# Changing an antibody Fv against a nucleotidyltransferase domain protein

The target is a polymerase beta nucleotidyltransferase domain-containing protein from Spirochaetota.

Target sequence: MKPKPDALDIGLGPGILQKLNGVFVAYEGIEAVVLYGSRAKGTYHAGSDIDITIKGEGITDSLVGKIGEDLDDLLLPYTFDISSWARIDNAELRGHIERVGIVIYQKS

Starting Fv, numbered sequentially along each chain: VH: QVQLVQSGAEVKKPGASVKVSCKAFGYTFTDLYMHWVRQAPGQGLEWVGWIKTNSGGTKYAQKFQGRVTMTRDTSISTAYMELSRLRSDDTAVYYCARNLYDPDYFGVPVWGQGTMVTVSS VL: DIQMTQSPSSVSASVGDRVTIACRASQDVYIFLNWYQQRPGKAPQLLIYAASRLHSGVPSRFSGSGSGTDFTLTINSLQPEDFATYYCQQDFKAPLTFGGGTKLEIK

Backbone model:
């Protein structure tokens, strides 16, 4: 992951990020959440998806599903694509995330 | 200027259904959300649910689950709320309302004029 | 569901007065708290969003403060047009929930 001096130039203002983090903080197993895709590359448009992968302990498909339901309840105008980092085996995708990924949540 | 115009008042009997329309003007209908909120006479505001105007996806307050259906027709920039199995405590003004699409803006600034639905036995 | 409790339910005041209205959420809503003004027979009108930000066209005599669970709307130097009912509303997460309202009446 690169440092993000301008990471908030992703079309998601501080309020939207606070809503997202309000969901993530409720899950003890989440160590970090990494944004990728068009928003991380700066090629997004207003309606672009929010592509995130979750790093941590016990990030099962069931937990990913529950996190997705909680994000849907935030009343945001976005579609979320949510995955577990540990379960990504596509080398191209992992490479993309490593090159352009932006940490939007970090467990303190 | 963004404006929401709702269908006219309705008088219904218990057990009937009502369908309220809400037409958007002066802005892109694909701002992604339409909320429905009701207000019984002399009472406060109560959220009924929302519809994503681009996809048609919905979420309803638990109290209305199974009785409410929200739809939209993007070709005429119109959202609909249908409430079935009406009872007298559904008597209320029903508002459509929408947010603005802005990554830093929250709140629901645009409201329709309201549609009075009266359910009387 | 997040319950919103407003106080007082009504207040009598005079033109020129300062009025404060409190709103409490049953759980953390962070800054995602809105205030609306509603005149009789009219739809609600947004005054404040994100706890403290003025909606476009709202006079600066309105201000909002708070975060988490405790929020305040303040109206400085009341004008005749400010006599209305005021609602807080959380939009942190569904279902959206409103306070019971505060009716502001002329003394």
């Amino acid at each position: 992951m690169k440092p993000k001096p301008d990471a908030l130039d992703i079309g998601l203002g501080p309020g939207i990020l606070q809503k997202l983090n309000g969901v993530f903080v409720a899950y003890e197993g989440i160590e970090a959440v990494v944004l990728y895709g068009s928003r991380a590359k700066g090629t997004y448009h207003a309606g672009s998806d929010i592509d995130i992968t979750i790093k941590g302990e016990g990030i099962t498909d069931s937990l990913v599903g529950k996190i997705g339901e909680d994000l849907d309840d935030l009343l945001l105008p976005y579609t979320f694509d949510i995955s577990s980092w540990a379960r990504i085996d596509n080398a191209e995708l992992r490479g993309h995330i490593e090159r352009v990924g932006i940490v939007i949540y970090q467990k303190s | 200027q963004v404006q929401l115009v709702q269908s006219g008042a309705e008088v219904k009997k218990p057990g009937a259904s009502v369908k309220v329309s809400c037409k958007a003007f002066g802005y892109t209908f694909t701002d992604l959300y339409m909320h429905w909120v009701r207000q019984a006479p002399g009472q406060g505001l109560e959220w009924v649910g929302w519809i994503k105007t681009n996809s048609g996806g919905t979420k309803y307050a638990q109290k209305f689950q199974g009785r409410v259906t929200m739809t939209r027709d993007t070709s005429i920039s119109t959202a609909y709320m249908e409430l079935s199995r009406l009872r007298s405590d559904d008597t209320a003004v029903y508002y459509c309302a929408r947010n603005l699409y802005d990554p830093d803006y929250f709140g629901v600034p645009v409201w329709g004029q309201g549609t009075m639905v009266t359910v009387s036995s | 569901d997040i319950q919103m409790t407003q106080s007082p339910s009504s207040v009598s005041a005079s033109v020129g007065d300062r009025v404060t209205i409190a709103c409490r959420a049953s759980q953390d809503v962070y800054i995602f708290l809105n205030w609306y003004q509603q005149r009789p027979g009219k739809a609600p009108q947004l005054l404040i969003y994100a706890a403290s930000r003025l909606h476009s066209g709202v006079p600066s005599r309105f201000s909002g403060s708070g975060s988490g669970t405790d929020f305040t709307l303040t109206i400085n130097s009341l004008q005749p047009e400010d006599f209305a009912t005021y609602y807080c509303q959380q939009d942190f997460k569904a279902p959206l929930t409103f306070g019971g309202g505060t009716k502001l009446e002329i003394k």

All structures and binding effects here are computed rather than measured, so they may be mistaken.

## Round 1: VH Leu32→Asp and VL Leu96→Tyr

With VH Leu32→Asp and VL Leu96→Tyr, predicted affinity decreases sharply. Originally, VL Leu96 in CDR-L3 rests against target Leu75, and VH Leu32 in CDR-H1 grazes target Pro77. The variant cannot be placed reliably, so a poor fit of charge or bulk beside these nonpolar residues is only a guess. The starting design remains the incumbent, the best so far.

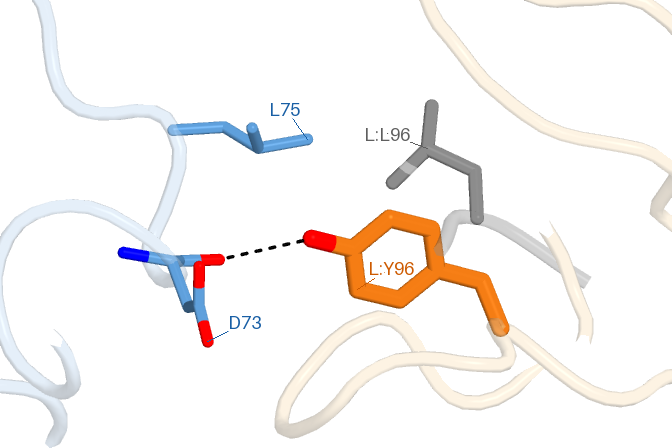
VL Leu96→Tyr beside target Asp73 and Leu75, with the old side chain gray, the new one orange and target residues blue. Dashes in these pictures mark polar contacts in a single prediction; a bond that most other predictions lack is treated as absent in the text.

## Round 2: VH Tyr101→Met and VL Lys93→Arg

The design carrying VH Tyr101→Met and VL Lys93→Arg scores above the incumbent. In CDR-H3, methionine gives up tyrosine's contact with target Ala46 and finds no lasting replacement. VL Arg93 lies against target Asp73, as lysine did. Its broader charged group may suit that acidic spot, but the contacts show no clear cause. Both changes are kept.

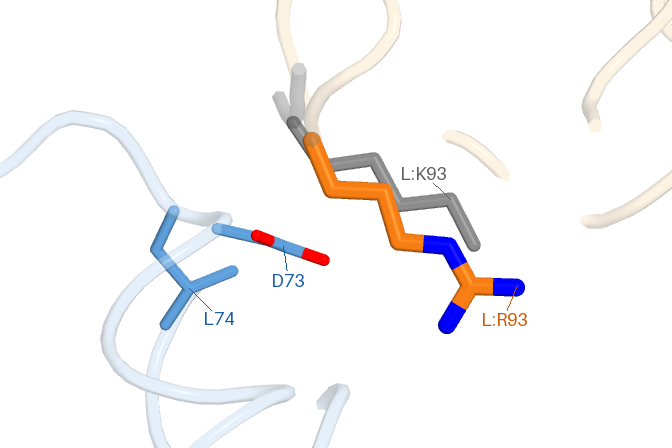
VL Lys93→Arg beside target Asp73 and Leu74.

## Round 3: VH Asn99→Tyr and VL Tyr30→Phe

VH Asn99→Tyr and VL Tyr30→Phe are together predicted to be advantageous. Without its hydroxyl, the CDR-L1 ring stays on target Gly22 but leaves Gln18. Neither side chain at VH 99 touches the target consistently. However, VH Leu32 and VH Met101 now settle on target Pro77 while VH Phe106 leaves target Gly15, so the benefit may come from repositioned loops. Both changes carry forward.

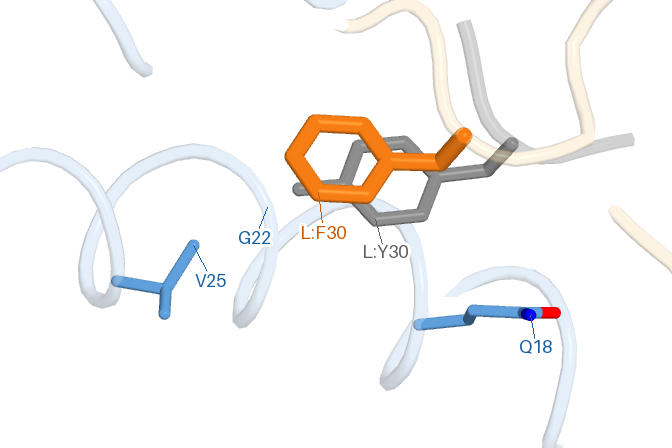
VL Tyr30→Phe with target Gln18, Gly22 and Val25.

## Round 4: VH Tyr105→Gly and VL Asp91→Phe

The modelled interaction gets weaker with VH Tyr105→Gly and VL Asp91→Phe. VL 91 hydrogen-bonds to target Lys19 through its backbone, so that bond survives, and VH 105 still only brushes target Gly15 and Ile16. Nearby, VH Phe106 trades target Lys19 and Leu76 for Gly15. Glycine may loosen CDR-H3, or the lost negative charge may matter near the target lysine. Neither change is kept.

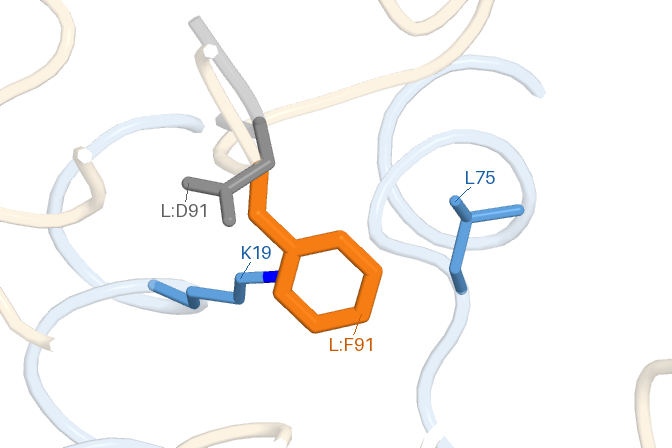
VL Asp91→Phe near target Lys19 and Leu75.

## Round 5: VL Asp91→Phe and VL Ala94→Thr

Pairing VL Asp91→Phe with VL Ala94→Thr gives a much lower predicted affinity. The contacts do not explain it: both positions retain their backbone bonds and now reach target Leu75, and threonine adds a hydrogen bond to target Asp73. VH Phe106 does lose target Lys19, again hinting that a ring at VL 91 disturbs its neighbors. The incumbent stays.

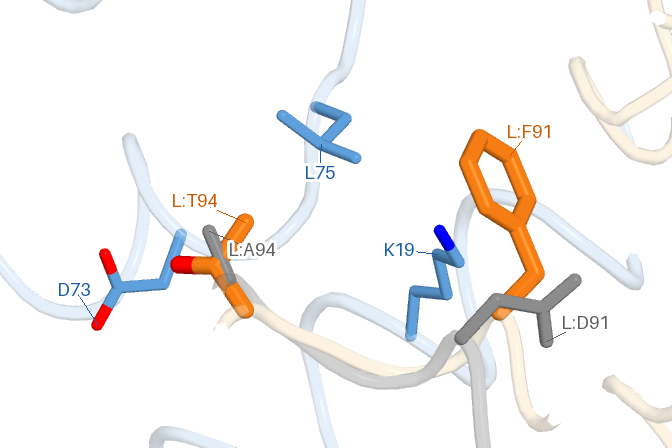
VL Ala94→Thr and VL Asp91→Phe with target Lys19, Asp73 and Leu75.

## Round 6: VH Tyr33→Leu, VH Trp50→Phe, VL Asp91→Trp and VL Arg93→Lys

This combination scores below the incumbent. VH Leu33 extends tyrosine's contact with target Leu75 to Leu76 and Pro77, VH Phe50 and VL Trp91 both press on target Leu75, and VL Lys93 stays against target Asp73. Meanwhile, VH Leu32 loses target Pro77 and VH Phe106 loses target Leu76. Those losses, or giving up arginine, may outweigh the added packing. The set is discarded.

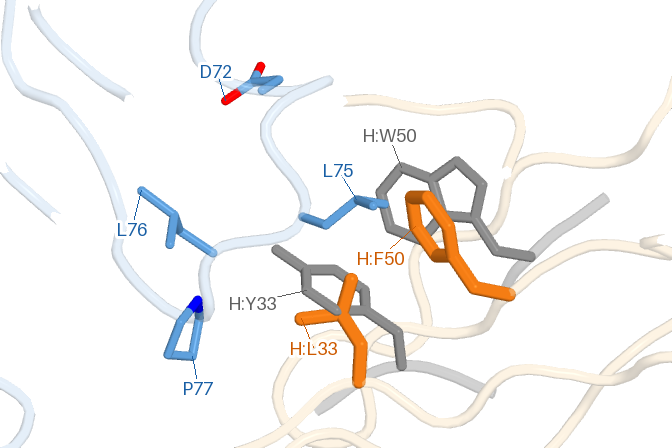
VH Tyr33→Leu and VH Trp50→Phe with target Asp72, Leu75, Leu76 and Pro77.

## Round 7: VH Tyr105→Asn, VH Pro109→Phe, VL Phe92→Trp and VL Ala94→Ser

These changes are predicted to be tolerated, with no clear gain. VH Asn105 hydrogen-bonds to the backbone of target Gly13, where tyrosine only skimmed nearby residues, and the larger VL Trp92 additionally reaches target Val23. VL Ser94 preserves the backbone bond to target Asp73, while VH 109 stays out of steady contact. VH Phe106 loses target Lys19 and Leu76, perhaps cancelling the gains. The incumbent holds.

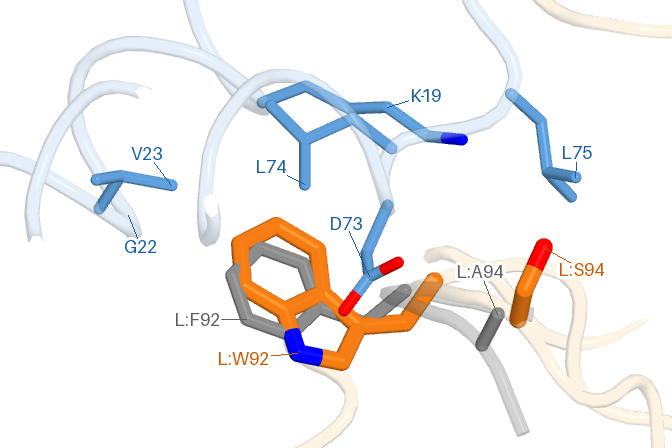
VL Phe92→Trp and VL Ala94→Ser among target Lys19, Gly22, Val23, Asp73 and Leu74.

## Round 8: VH Met101→Tyr and VH Gly107→Pro

Predicted affinity is about the same after VH Met101→Tyr and VH Gly107→Pro. Tyrosine covers target Pro77 as methionine did, suggesting that either will serve. Proline, replacing a glycine with no steady contact, only grazes target Lys19. CDR-H3 gains contacts along target Gly13 to Gly15 but loses VH Phe106's hold on target Lys19 and Leu76, apparently an even trade. Neither change is adopted.

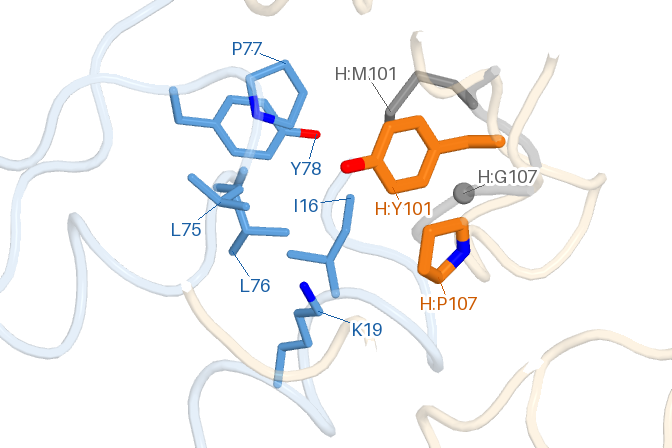
VH Met101→Tyr and VH Gly107→Pro with target Ile16, Lys19 and Leu75 to Tyr78.

## Round 9: VH Tyr105→Asp, VL Phe30→His, VL Phe92→Trp and VL Ala94→Ser

The resulting design scores roughly level with the incumbent. VH Asp105 bonds to the backbone of target Gly13, as asparagine did, and VL His30 keeps a ring on target Gly22. VL Trp92 adds target Val23, and VL Ser94 adds target Leu75. Possibly offsetting this, VH Lys59 loses its salt bridge to target Asp73 and VH Phe106 leaves target Lys19 and Leu76. Nothing carries forward.

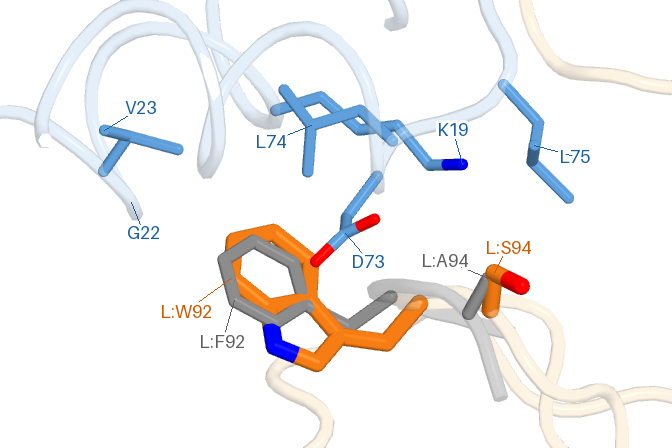
VL Phe92→Trp and VL Ala94→Ser beside target Lys19, Val23, Asp73 and Leu75.

## Round 10: VH Trp50→His, VH Tyr105→His, VH Phe106→Trp and VL Arg93→Gln

Together these changes are predicted to be severely damaging. VH Trp106 sits on target Gly15 instead of Lys19 and Leu76, though similar losses were tolerated earlier. VL Gln93 still touches target Asp73 but lacks a complementary charge. VH His105 gains packing on target Gly13 and Ile16, and VH 50 remains marginal at target Leu75. Tryptophan's bulk or the missing charge could be responsible. All are dropped.

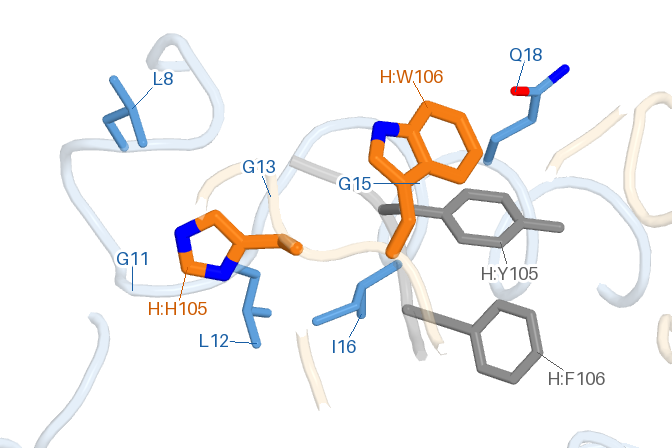
VH Tyr105→His and VH Phe106→Trp near target Gly13, Gly15 and Ile16, with the old binder overlaid on the new pose.

## Round 11: VH Lys59→Tyr and VL Phe92→Val

With VH Lys59→Tyr and VL Phe92→Val, the modelled interaction gets far weaker. In the incumbent, the CDR-H2 lysine pairs with target Asp73, and the CDR-L3 ring spans target Lys19, Gly22 and Leu74. No trustworthy structure emerges, but tyrosine cannot supply that salt bridge, and valine is probably too short to cover that surface. The incumbent stands.

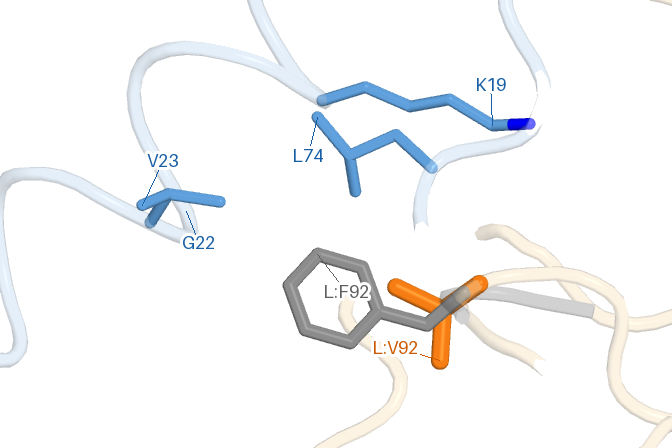
VL Phe92→Val with target Lys19, Gly22, Val23 and Leu74.

## Round 12: VH Tyr105→Gln and VL Phe92→Asp

Predicted affinity decreases steeply with VH Tyr105→Gln and VL Phe92→Asp. The new binding geometry is uncertain. Because the lightly engaged VH 105 accepted polar residues earlier, suspicion falls on VL Asp92, which replaces a ring against target Gly22 and Leu74 with a small charged group that is costly to bury. Both changes are rejected.

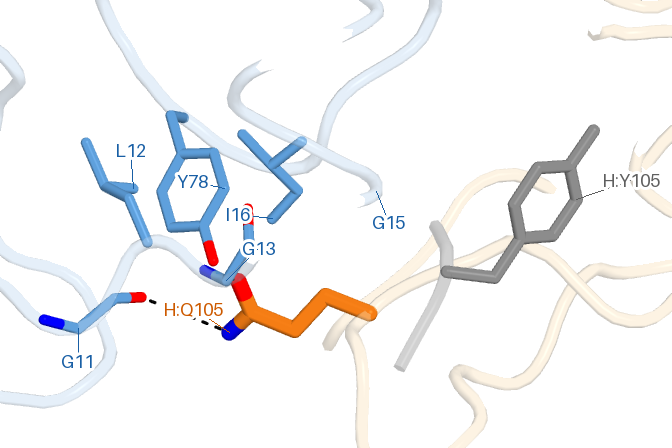
VH Tyr105→Gln near target Gly13, Gly15, Ile16 and Tyr78.

## Round 13: VH Tyr105→Val, VH Phe106→Tyr, VL Phe32→Ile and VL Arg93→His

This variant scores far below the incumbent. Its placement is unreliable, leaving only the old contacts as clues. The changes remove the VL Phe32 ring from target Gln18 and Lys19, add a hydroxyl where VH Phe106 meets target Lys19 and Leu76, and largely neutralize VL 93 beside target Asp73. Any of these, or valine at the peripheral VH 105, might contribute. None is retained.

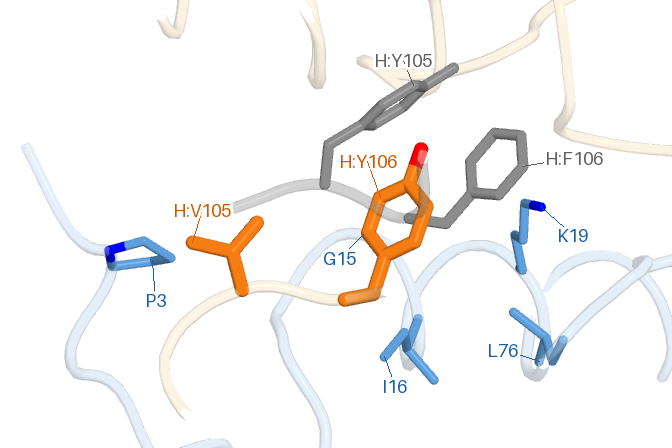
VH Phe106→Tyr and VH Tyr105→Val with target Gly15, Ile16, Lys19 and Leu76.

## Round 14: VH Leu32→Met, VH Tyr33→Phe, VH His35→Val and VH Gly107→Glu

Predicted affinity increases with this set. Where glycine had no side chain to offer, VH Glu107 forms a salt bridge with target Lys19 and lies against Leu75. VH Phe33 covers target Leu75, Leu76 and Pro77, whereas tyrosine met only Leu75. VH Met32 lets go of target Pro77, and the smaller VH Val35 scarcely reaches target Leu75.

The pose also shifts. VH Trp50 gains target Asp73 and Leu74, and VH Lys52 bonds to the backbone of target Tyr78, while VH Met101 and VH Phe106 lose earlier contacts. The new charge pair is a plausible cause, although no variant isolates it. This design becomes the incumbent.

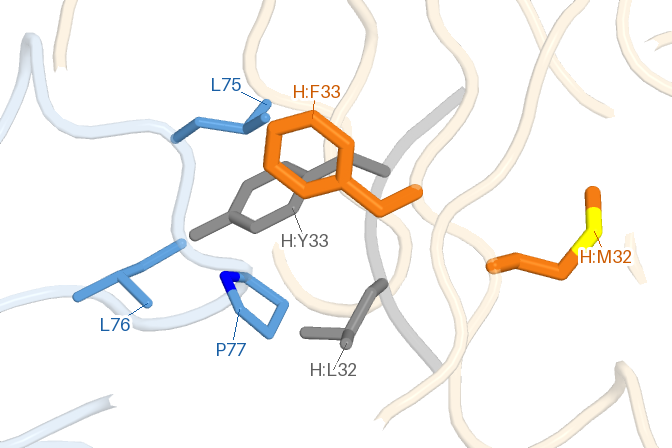
VH Tyr33→Phe and VH Leu32→Met near target Leu75, Leu76 and Pro77, with the old binder overlaid on the new pose.

## Round 15: VH Glu107→Pro and VL Phe30→Tyr

After VH Glu107→Pro and VL Phe30→Tyr, predicted affinity is lower. Proline forfeits the salt bridge to target Lys19 and the contact with Leu75, and VH Met101 leaves target Ile16. VL Tyr30 gains a hydrogen bond to the backbone of target Gly22 but loses Val25. This fits a useful role for glutamate, though tyrosine may share the blame. Neither change is kept.

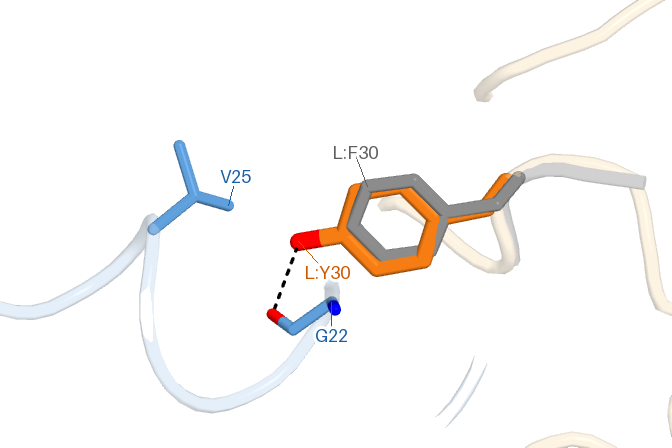
VL Phe30→Tyr beside target Gly22 and Val25.

## The final design and what this target wants

The best design comes from round 14 and scores far above the start. It carries VH Leu32→Met, Tyr33→Phe, His35→Val, Asn99→Tyr, Tyr101→Met and Gly107→Glu, plus VL Tyr30→Phe and Lys93→Arg.

Final Fv: VH: QVQLVQSGAEVKKPGASVKVSCKAFGYTFTDMFMVWVRQAPGQGLEWVGWIKTNSGGTKYAQKFQGRVTMTRDTSISTAYMELSRLRSDDTAVYYCARYLMDPDYFEVPVWGQGTMVTVSS VL: DIQMTQSPSSVSASVGDRVTIACRASQDVFIFLNWYQQRPGKAPQLLIYAASRLHSGVPSRFSGSGSGTDFTLTINSLQPEDFATYYCQQDFRAPLTFGGGTKLEIK

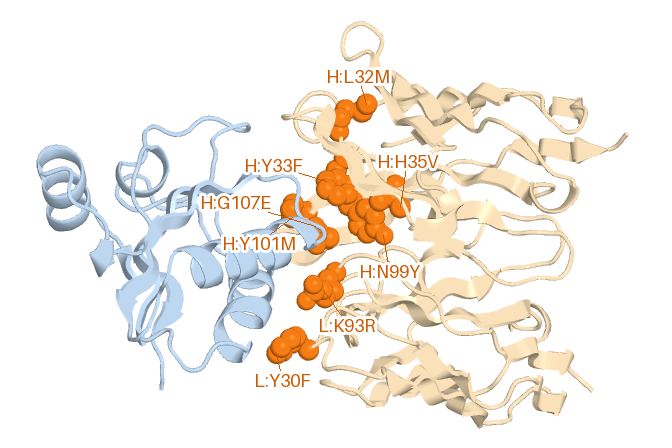
The final complex, with the target pale blue, the binder pale orange and side chains that differ from the start as orange spheres.

The predictions favor nonpolar cover over target Leu74 to Pro77, centered on Leu75 and supplied by VH Phe33, VH Trp50, VH Tyr99 and VL Leu96. They also favor aromatic rings along the target helix from Gly15 to Val25, at VH 106, VL 30, VL 32 and VL 92.

Around this packing, they favor complementary charges: VH Glu107 for target Lys19, VH Lys59 for target Asp73, and VL Arg93 for target Asp70 and Asp73. VL 94 bonds through its backbone and appears to suit small alanine or serine, while VH 105 can accept small polar residues.

Since changes always came in groups, the cautions are inferences. The predictions argue against removing the ring at VL 92 or VL 32, putting a large ring at VL 91 or VL 96, and stripping positive charge from beside target Asp73. Extra contacts alone do not ensure higher predicted affinity.